User: The target is a Nudix hydrolase domain-containing protein from Bacillales: MQGIYFINEQIHINGLSLDESSVFQQAALKEYMEERGITPVKLNPYQLHQHYTIPHALLYDLRLHKRQVDCLMMYSNESIEDFATTYPARWLILKSYFDRIMTAV

The starting antibody Fv is: VH: QVQLVQSGAEVKKPGASVKVSCKASGYPFAVASMHWVRQAPGQGLEWMGYIRPINGNTKYNEKFKGKATMTSDTSASTAYMELSSLRSDDTAVYYCARSEIALIDMDYWGQGTTVTVSS VL: DIVMTQSPSTLSASVGDRVTITCKASQSIYDYLAWYQQKPGKAPKLLISDADNLESGVPSRFSGSGSGTEFTLTISSLQPDDFATYFCQQTYNTPLTFGQGTKLEIK

Folding the sequences together gives this model.
Amino acid sequence: MQGIYFINEQIHINGLSLDESSVFQQAALKEYMEERGITPVKLNPYQLHQHYTIPHALLYDLRLHKRQVDCLMMYSNESIEDFATTYPARWLILKSYFDRIMTAV
Amino acid sequence: QVQLVQSGAEVKKPGASVKVSCKASGYPFAVASMHWVRQAPGQGLEWMGYIRPINGNTKYNEKFKGKATMTSDTSASTAYMELSSLRSDDTAVYYCARSEIALIDMDYWGQGTTVTVSS
Amino acid sequence: DIVMTQSPSTLSASVGDRVTITCKASQSIYDYLAWYQQKPGKAPKLLISDADNLESGVPSRFSGSGSGTEFTLTISSLQPDDFATYFCQQTYNTPLTFGQGTKLEIK
């Protein structure tokens, strides 16, 4: 199973600072991927990290490559809540590129 | 309230084509997946693939690439599967089945369409 | 492709019996397994997702368990409505493959 994982750098998971929250999310998702048999995939070969931090950039890359991906992973629903609330139509389109949307918690 | 209604039974000769329809109601058709599953007489279930109507993307079981073509018409809330170059071993019941957005399990199924290929 | 093997192929039982159907995967599929029920002339019905999650409206006498390569569907007390064919399906990787089915018959 191949997946894309998303780190929200603008939320305070568990009341952590933004930097601590980002590191915490990355570590939690690495453990989650190992537990669930998921291999991270890059859509863009020039991508410096194996994860996305901007939902609009992910959606752009998915449309460009016209790829179905097995799953999208995030730490919790809070990770995507602002995007999902502000751009509900874009959130629906983004989800359509994945067989599963998964959260670590 | 979710309902999938498939087109009626078809009898075809070898070499012909058939297009099966699956009309959906009771949910947002465009954002869910529509799967197609084959069941030959007295046999098990065989996943053929799916279409995602909102983006038009498909995944096919490699066994059915070139045999099956999956399309959709969002304005009609209808998915289609066309089988080409029919052979007698294409005789089966063909089911459509949906999975919700962000899920892969097939939670609602059509009633099935019997396709019979005989000389 | 991931091969799913069910046992037994046919199972005879009486109303009130506890029955267990086994499904084995050719490689680890973690917990990505669904169970379906199919009655003659009818479409399959989803019973269980992700090995042990009972679908809404499915009676609580149905349960699933397992992970990795071995999975079970258990019916704790058979009812007349439960005589059917049961299929497992792996949902880990495409193509999404089914077991060959287990026919549950009245004894």

Where do they meet?

Advisor: Mainly along target L92 to M102, with M1, R36, Q68 and D70 alongside. The structures are modeled, so every effect on binding is a prediction, not a measurement. Antibody residues carry VH or VL and are numbered sequentially along each chain; unprefixed residues are the target's.

User: What do VH I104L and VL N93I do?

Advisor: VH I104 rests against D99, and VL N93 hydrogen-bonds to the M1 backbone. The pair is predicted to strengthen binding and becomes the template. Leucine keeps the D99 contact, while isoleucine packs against M1. That nonpolar contact may outweigh losses such as the VL D31 salt bridge to R36, though neither substitution is isolated.

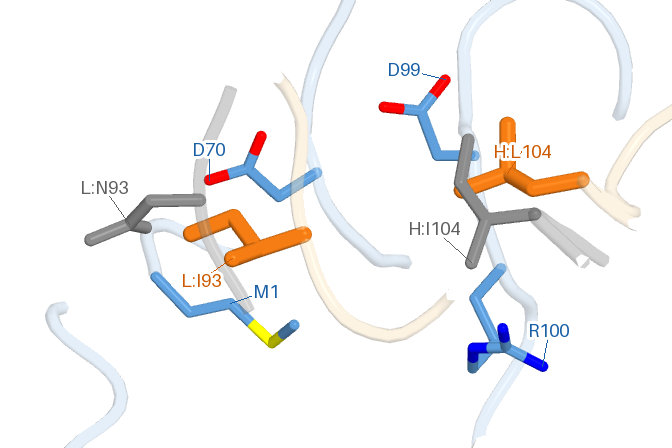
VH I104L and VL N93I near M1, D70, D99 and R100, with old side chains gray, new ones orange and target residues blue. Here and below, any dashes link polar atoms that lie close in one sampled model; a bond that most other predictions lack is treated as absent in the text.

User: What about VH R52Y, I101Q and L103K with VL T91D?

Advisor: VH R52 bonds to D99 and the S96 and F98 backbone, VH I101 touches K95 and S96, VH L103 grazes D99, and VL T91 bonds to R100. This variant is much less likely to bind, by the model. No reliable pose emerges, possibly because tyrosine cannot replace arginine's salt bridge.

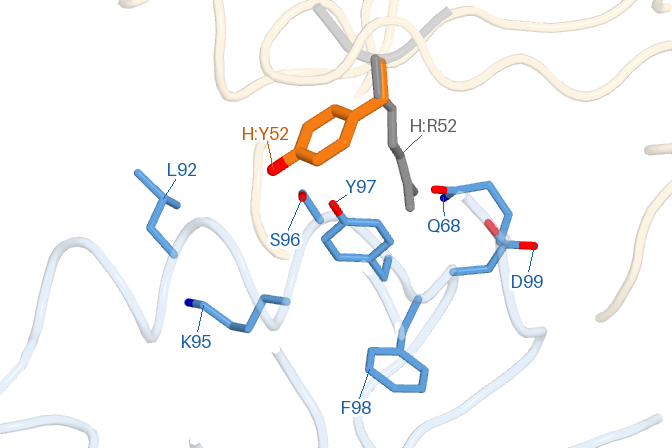
VH R52Y, overlaid on the template's pose, near S96, F98 and D99.

User: And VL Y92G alone?

Advisor: This CDR-L3 tyrosine lies against M1. The substitution is expected to reduce affinity. Glycine only brushes M1 and R100, suggesting that the ring supplies useful packing.

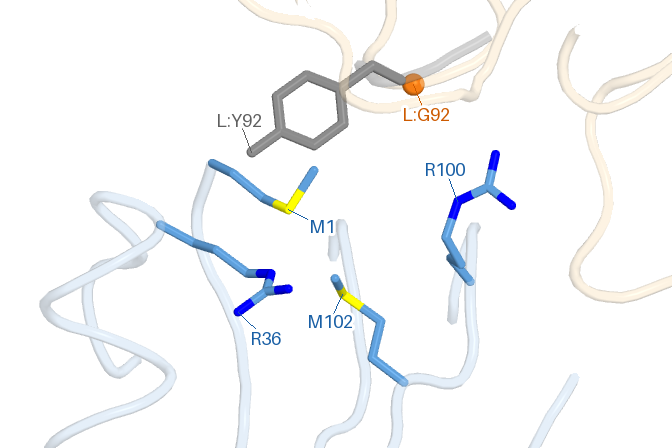
VL Y92G near M1, R100 and M102.

User: How about VH N55D with VL Y30F?

Advisor: VH N55 hydrogen-bonds to Q68 and S96 and touches Y97; VL Y30 leans on R36. The calculation strongly disfavors the pair, leaving its placement uncertain. Aspartate's side chain cannot donate a hydrogen bond, which may matter at S96.

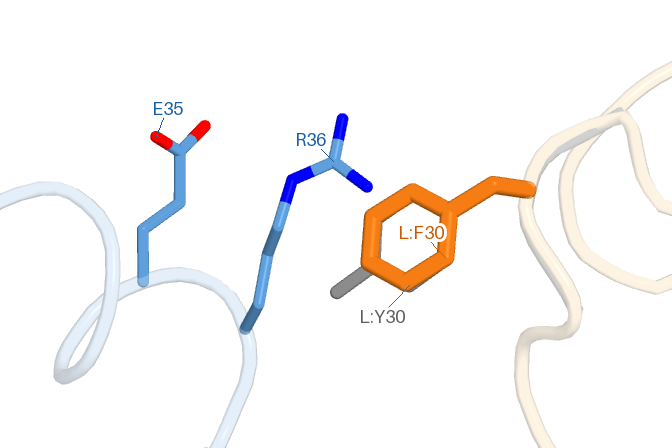
VL Y30F, overlaid on the template's pose, beside E35 and R36.

User: What of VH I54D, N57M, I101V and L104V?

Advisor: The original residues respectively touch L92 and I93, K66 and Q68, K95 and S96, and D99. Binding is predicted to weaken sharply, with no dependable pose. Placing a charge beside hydrophobic L92 and I93 is one plausible cause.

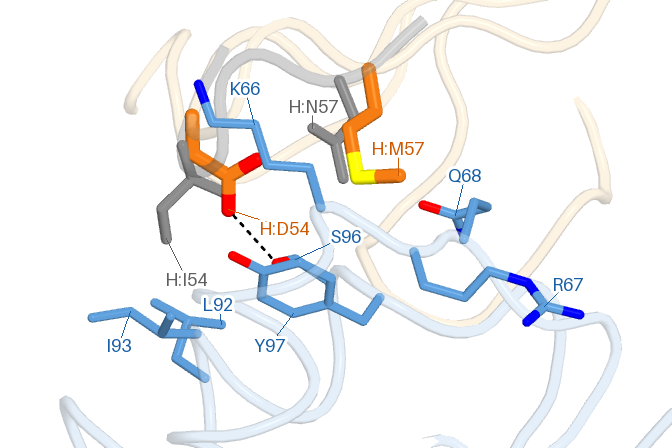
VH N57M and I54D near K66, Q68, L92 and I93.

User: What does VL T94I do?

Advisor: The threonine only skims D70 and D99. Replacing it is predicted to diminish binding greatly, and the variant has no settled position. Such faint starting contacts do not explain the result.

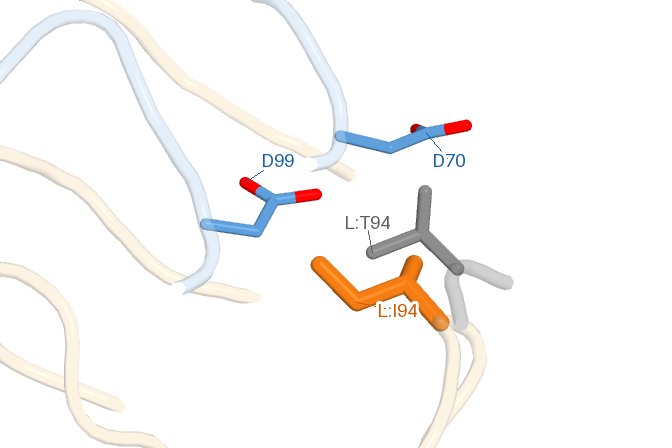
VL T94I beside D70 and D99.

User: And VH Y50S and I101T with VL Y32E and T94K?

Advisor: VH Y50 hydrogen-bonds to Q68 and D99, VH I101 meets K95 and S96, VL Y32 covers R100 and M102, and VL T94 skims D70 and D99. Predicted affinity is about unchanged, so the template stays. Serine loses contact and threonine adds L92, while VL E32 pairs with R100 and VL K94 with D99. These salt bridges may offset the missing rings.

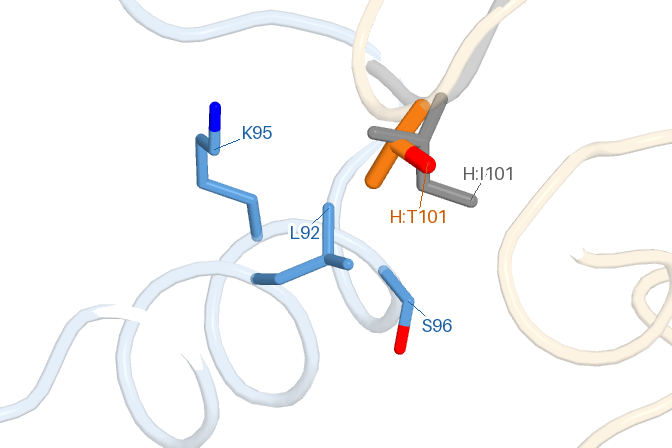
VH I101T near L92, K95 and S96.

User: What about VH V31A and L103W with VL Y32L and T94M?

Advisor: VH V31 touches L92, VL Y32 covers R100 and M102, and the other two graze D99. The set is expected to reduce affinity substantially. Methionine packs against D99, but VL L32 misses M102 and VH R52 loses its D99 salt bridge, perhaps costing more than the new packing returns.

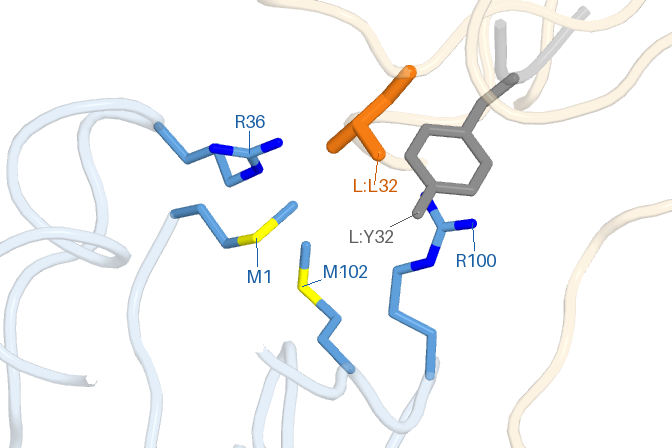
VL Y32L near R100 and M102.

User: How do VH N55D and L104F fare?

Advisor: VH N55 bonds to Q68 and S96, and VH L104 rests on D99. The model makes binding far less likely and offers no trustworthy pose. Both variants containing VH D55 fare badly, casting suspicion on aspartate, although phenylalanine could also crowd D99.

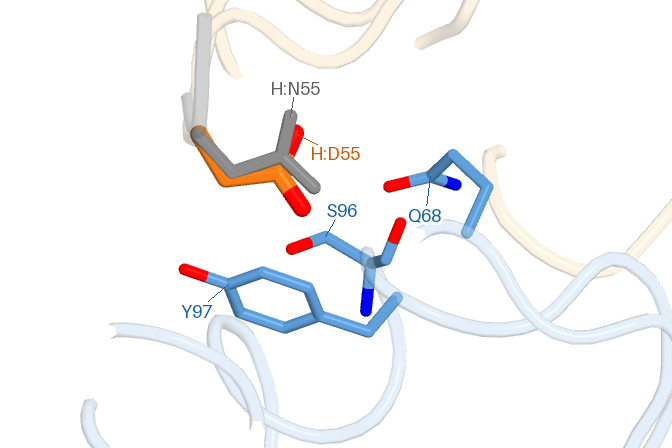
VH N55D, overlaid on the template's pose, near Q68, S96 and Y97.

User: And VH R52K, N55I and I101L with VL D52S?

Advisor: All three VH residues touch S96, with VH R52 also pairing with D99; VL D52 has no lasting contact. The calculation is roughly indifferent, and the template stays. Lysine preserves arginine's bonds, isoleucine trades hydrogen bonds for packing at S96 and Y97, and leucine meets L92 and S96. The exchanges seem to balance.

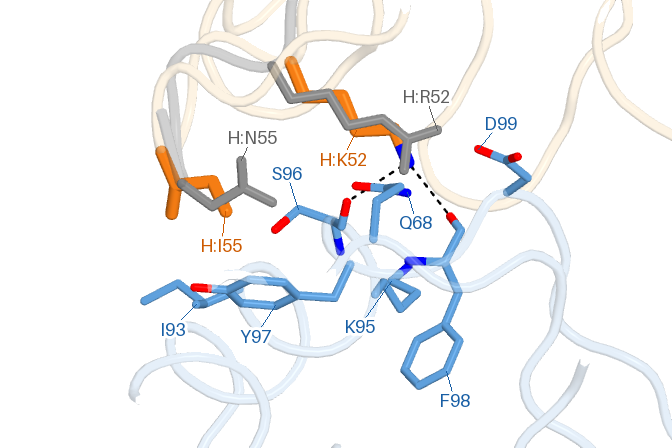
VH R52K and N55I near S96, Y97, F98 and D99.

User: What of VH N57Y, A102E and L104A with VL Y32E?

Advisor: VH N57 touches K66 and Q68, VH A102 sits against K95 and I101, VH L104 meets D99, and VL Y32 covers R100 and M102. This combination is predicted to weaken binding severely. Its pose is unresolved, but glutamate may fit poorly in alanine's space.

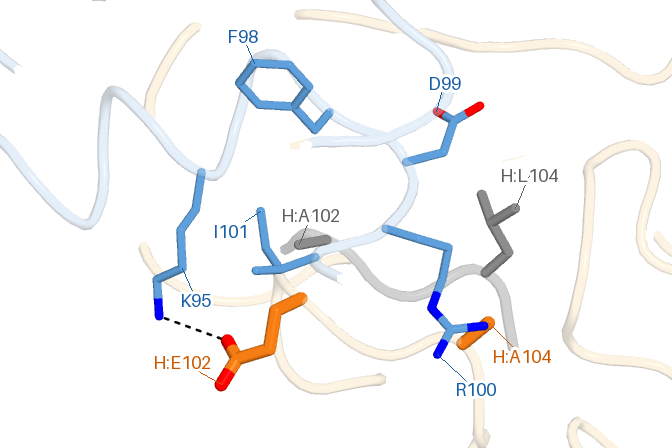
VH A102E and L104A near K95, D99 and target I101.

User: And VL T91A?

Advisor: The threonine hydrogen-bonds to R100 through its own backbone. Expected affinity stays similar, and the substitution is not kept. Alanine makes the same bond, so the hydroxyl appears dispensable.

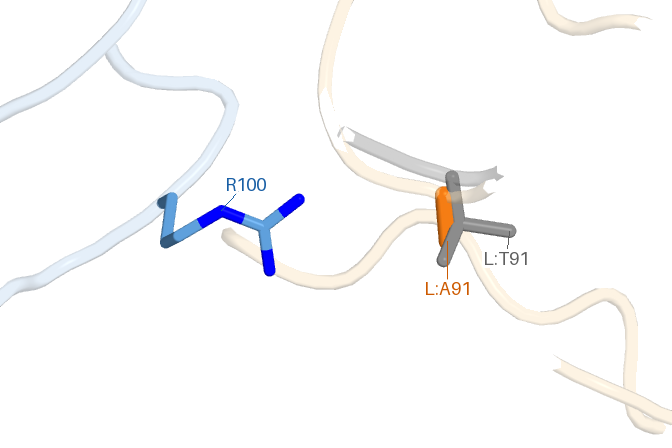
VL T91A beside R100.

User: What does VH N57L do?

Advisor: This CDR-H2 asparagine touches K66 and hydrogen-bonds to Q68. The substitution is expected to enhance affinity and joins the template. Leucine packs against K66 and Y97, and that nonpolar contact apparently outweighs the Q68 hydrogen bonds lost here and at VH N55.

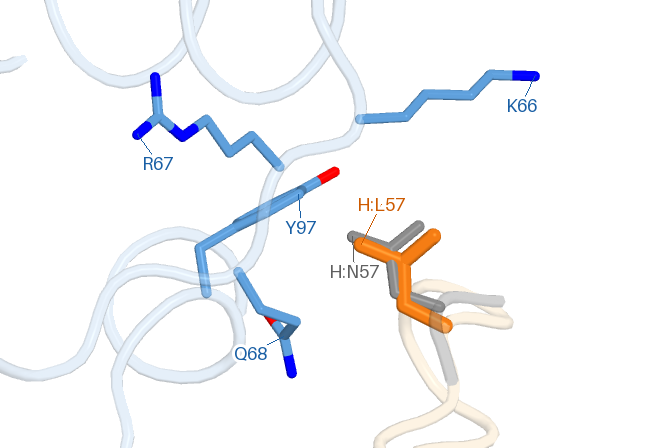
VH N57L near K66, Q68 and Y97.

User: How about VH Y50R and A102T with VL Y32E and T94R?

Advisor: VH Y50 bonds to Q68 and D99, VH A102 meets K95 and I101, VL Y32 covers R100 and M102, and VL T94 grazes D99. The variant is heavily disfavored by the calculation. Both arginines pair with D99 and glutamate with R100, but VH K59 loses D70 and packing against L92 and Y97 thins. Positive charges may be overcrowding D99.

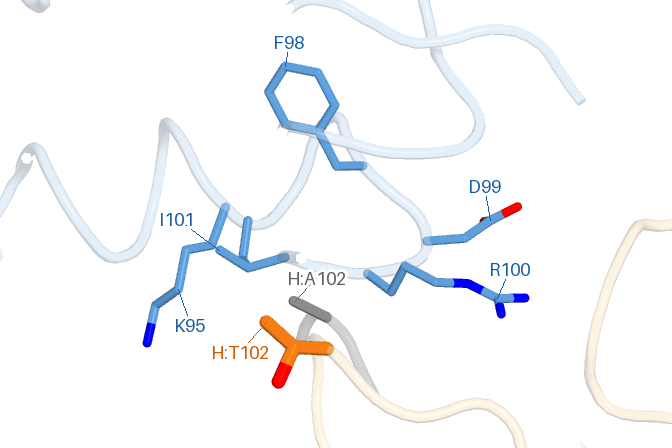
VH A102T near K95, D99 and target I101.

User: And VH N55I with L57N?

Advisor: VH N55 bonds to S96, VH L57 touches K66, and both meet Y97. Together the substitutions are predicted to diminish binding markedly. Isoleucine packs against I93, S96 and Y97, and asparagine regains Q68, but VH R52 loses its D99 salt bridge. Undoing the favorable leucine probably contributes.

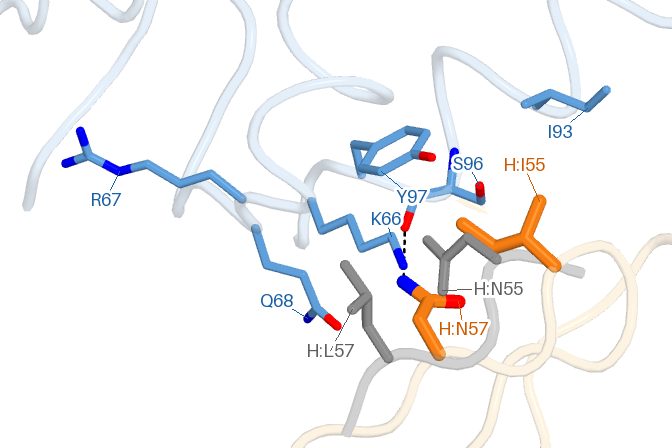
VH N55I and L57N near K66, Q68, S96 and Y97.

User: What about VH R52K, I101L, L103K and D105E?

Advisor: VH R52 bonds to S96, F98 and D99. In CDR-H3, VH I101 touches L92, K95 and S96, VH L103 grazes D99 and R100, and VH D105 has no stable partner. The set is predicted to boost binding and becomes the template. VH K52 adds a Q68 hydrogen bond, VH L101 retains L92 and S96, VH K103 bonds backbone to backbone with D99, and VH E105 brushes R100. The added bonds may explain the gain, but no single substitution can be credited.

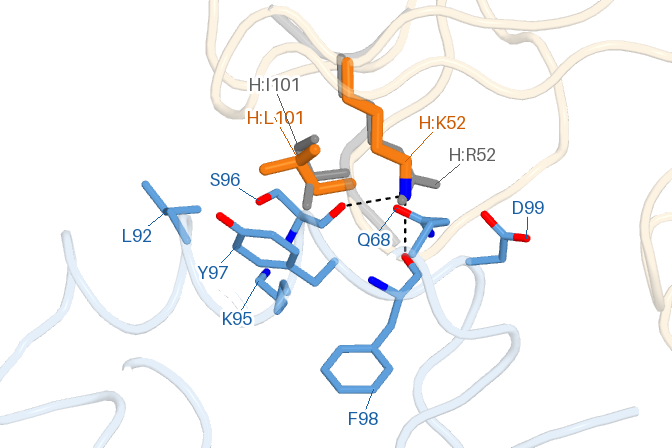
VH R52K and I101L near Q68, L92, S96 and D99.

User: And VH N55F, K59Y and K103Y with VL Y32V?

Advisor: VH N55 bonds to S96, VH K59 bridges D70 and D99, VH K103 holds the D99 backbone, and VL Y32 covers R100 and M102. This variant is expected to reduce affinity greatly. The D99 backbone bond survives and phenylalanine packs against S96 and Y97, but VH Y59 disengages and valine hardly reaches R100. The lost salt bridges and ring packing are likely contributors.

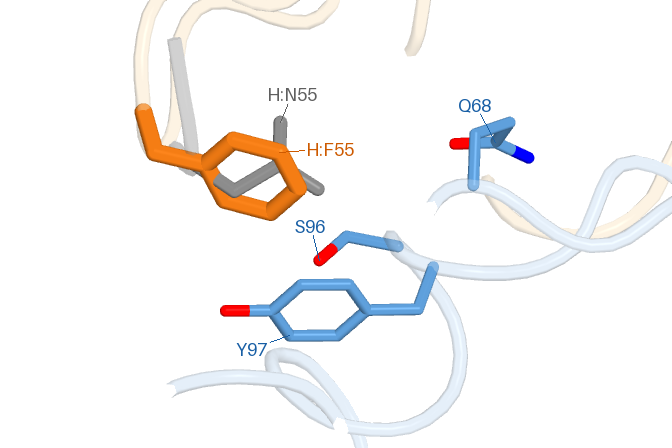
VH N55F near Q68, S96 and Y97.

User: Which design comes out best, and what does this target want?

Advisor: The best carries VH R52K, N57L, I101L, L103K, I104L and D105E with VL N93I. It has a confidently modeled interface and is predicted to bind far better than the start: VH: QVQLVQSGAEVKKPGASVKVSCKASGYPFAVASMHWVRQAPGQGLEWMGYIKPINGLTKYNEKFKGKATMTSDTSASTAYMELSSLRSDDTAVYYCARSELAKLEMDYWGQGTTVTVSS VL: DIVMTQSPSTLSASVGDRVTITCKASQSIYDYLAWYQQKPGKAPKLLISDADNLESGVPSRFSGSGSGTEFTLTISSLQPDDFATYFCQQTYITPLTFGQGTKLEIK

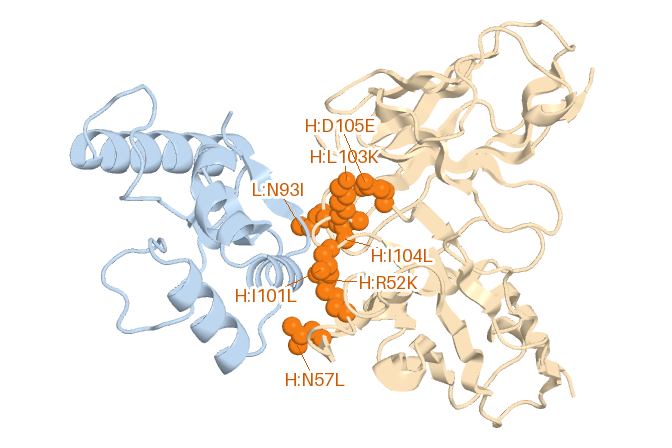
The final complex, with the target pale blue, the antibody pale orange and side chains differing from the start as orange spheres.

The predictions favor a polar network around D99: a positive side chain at VH 52, lysine at VH 59 also reaching D70, and a hydrogen-bonding tyrosine at VH 50. Nearby, they favor asparagine at VH 55 against S96 and a small residue at VH 102.

Around this center they favor nonpolar packing: VH L57 on K66 and Y97, VH I54 on I93, VH L101 on L92, VL Y92 and VL I93 on M1, and VL Y32 on R100 and M102. Single substitutions directly support VH L57 and VL Y92; the other preferences are inferred from combinations. VH 103 and VL 91 bond through their backbones and appear more permissive.

The predictions argue against glycine at VL 92 and isoleucine at VL 94 and, less certainly, against acidic residues at VH 54, 55 or 102 and extra arginines around D99.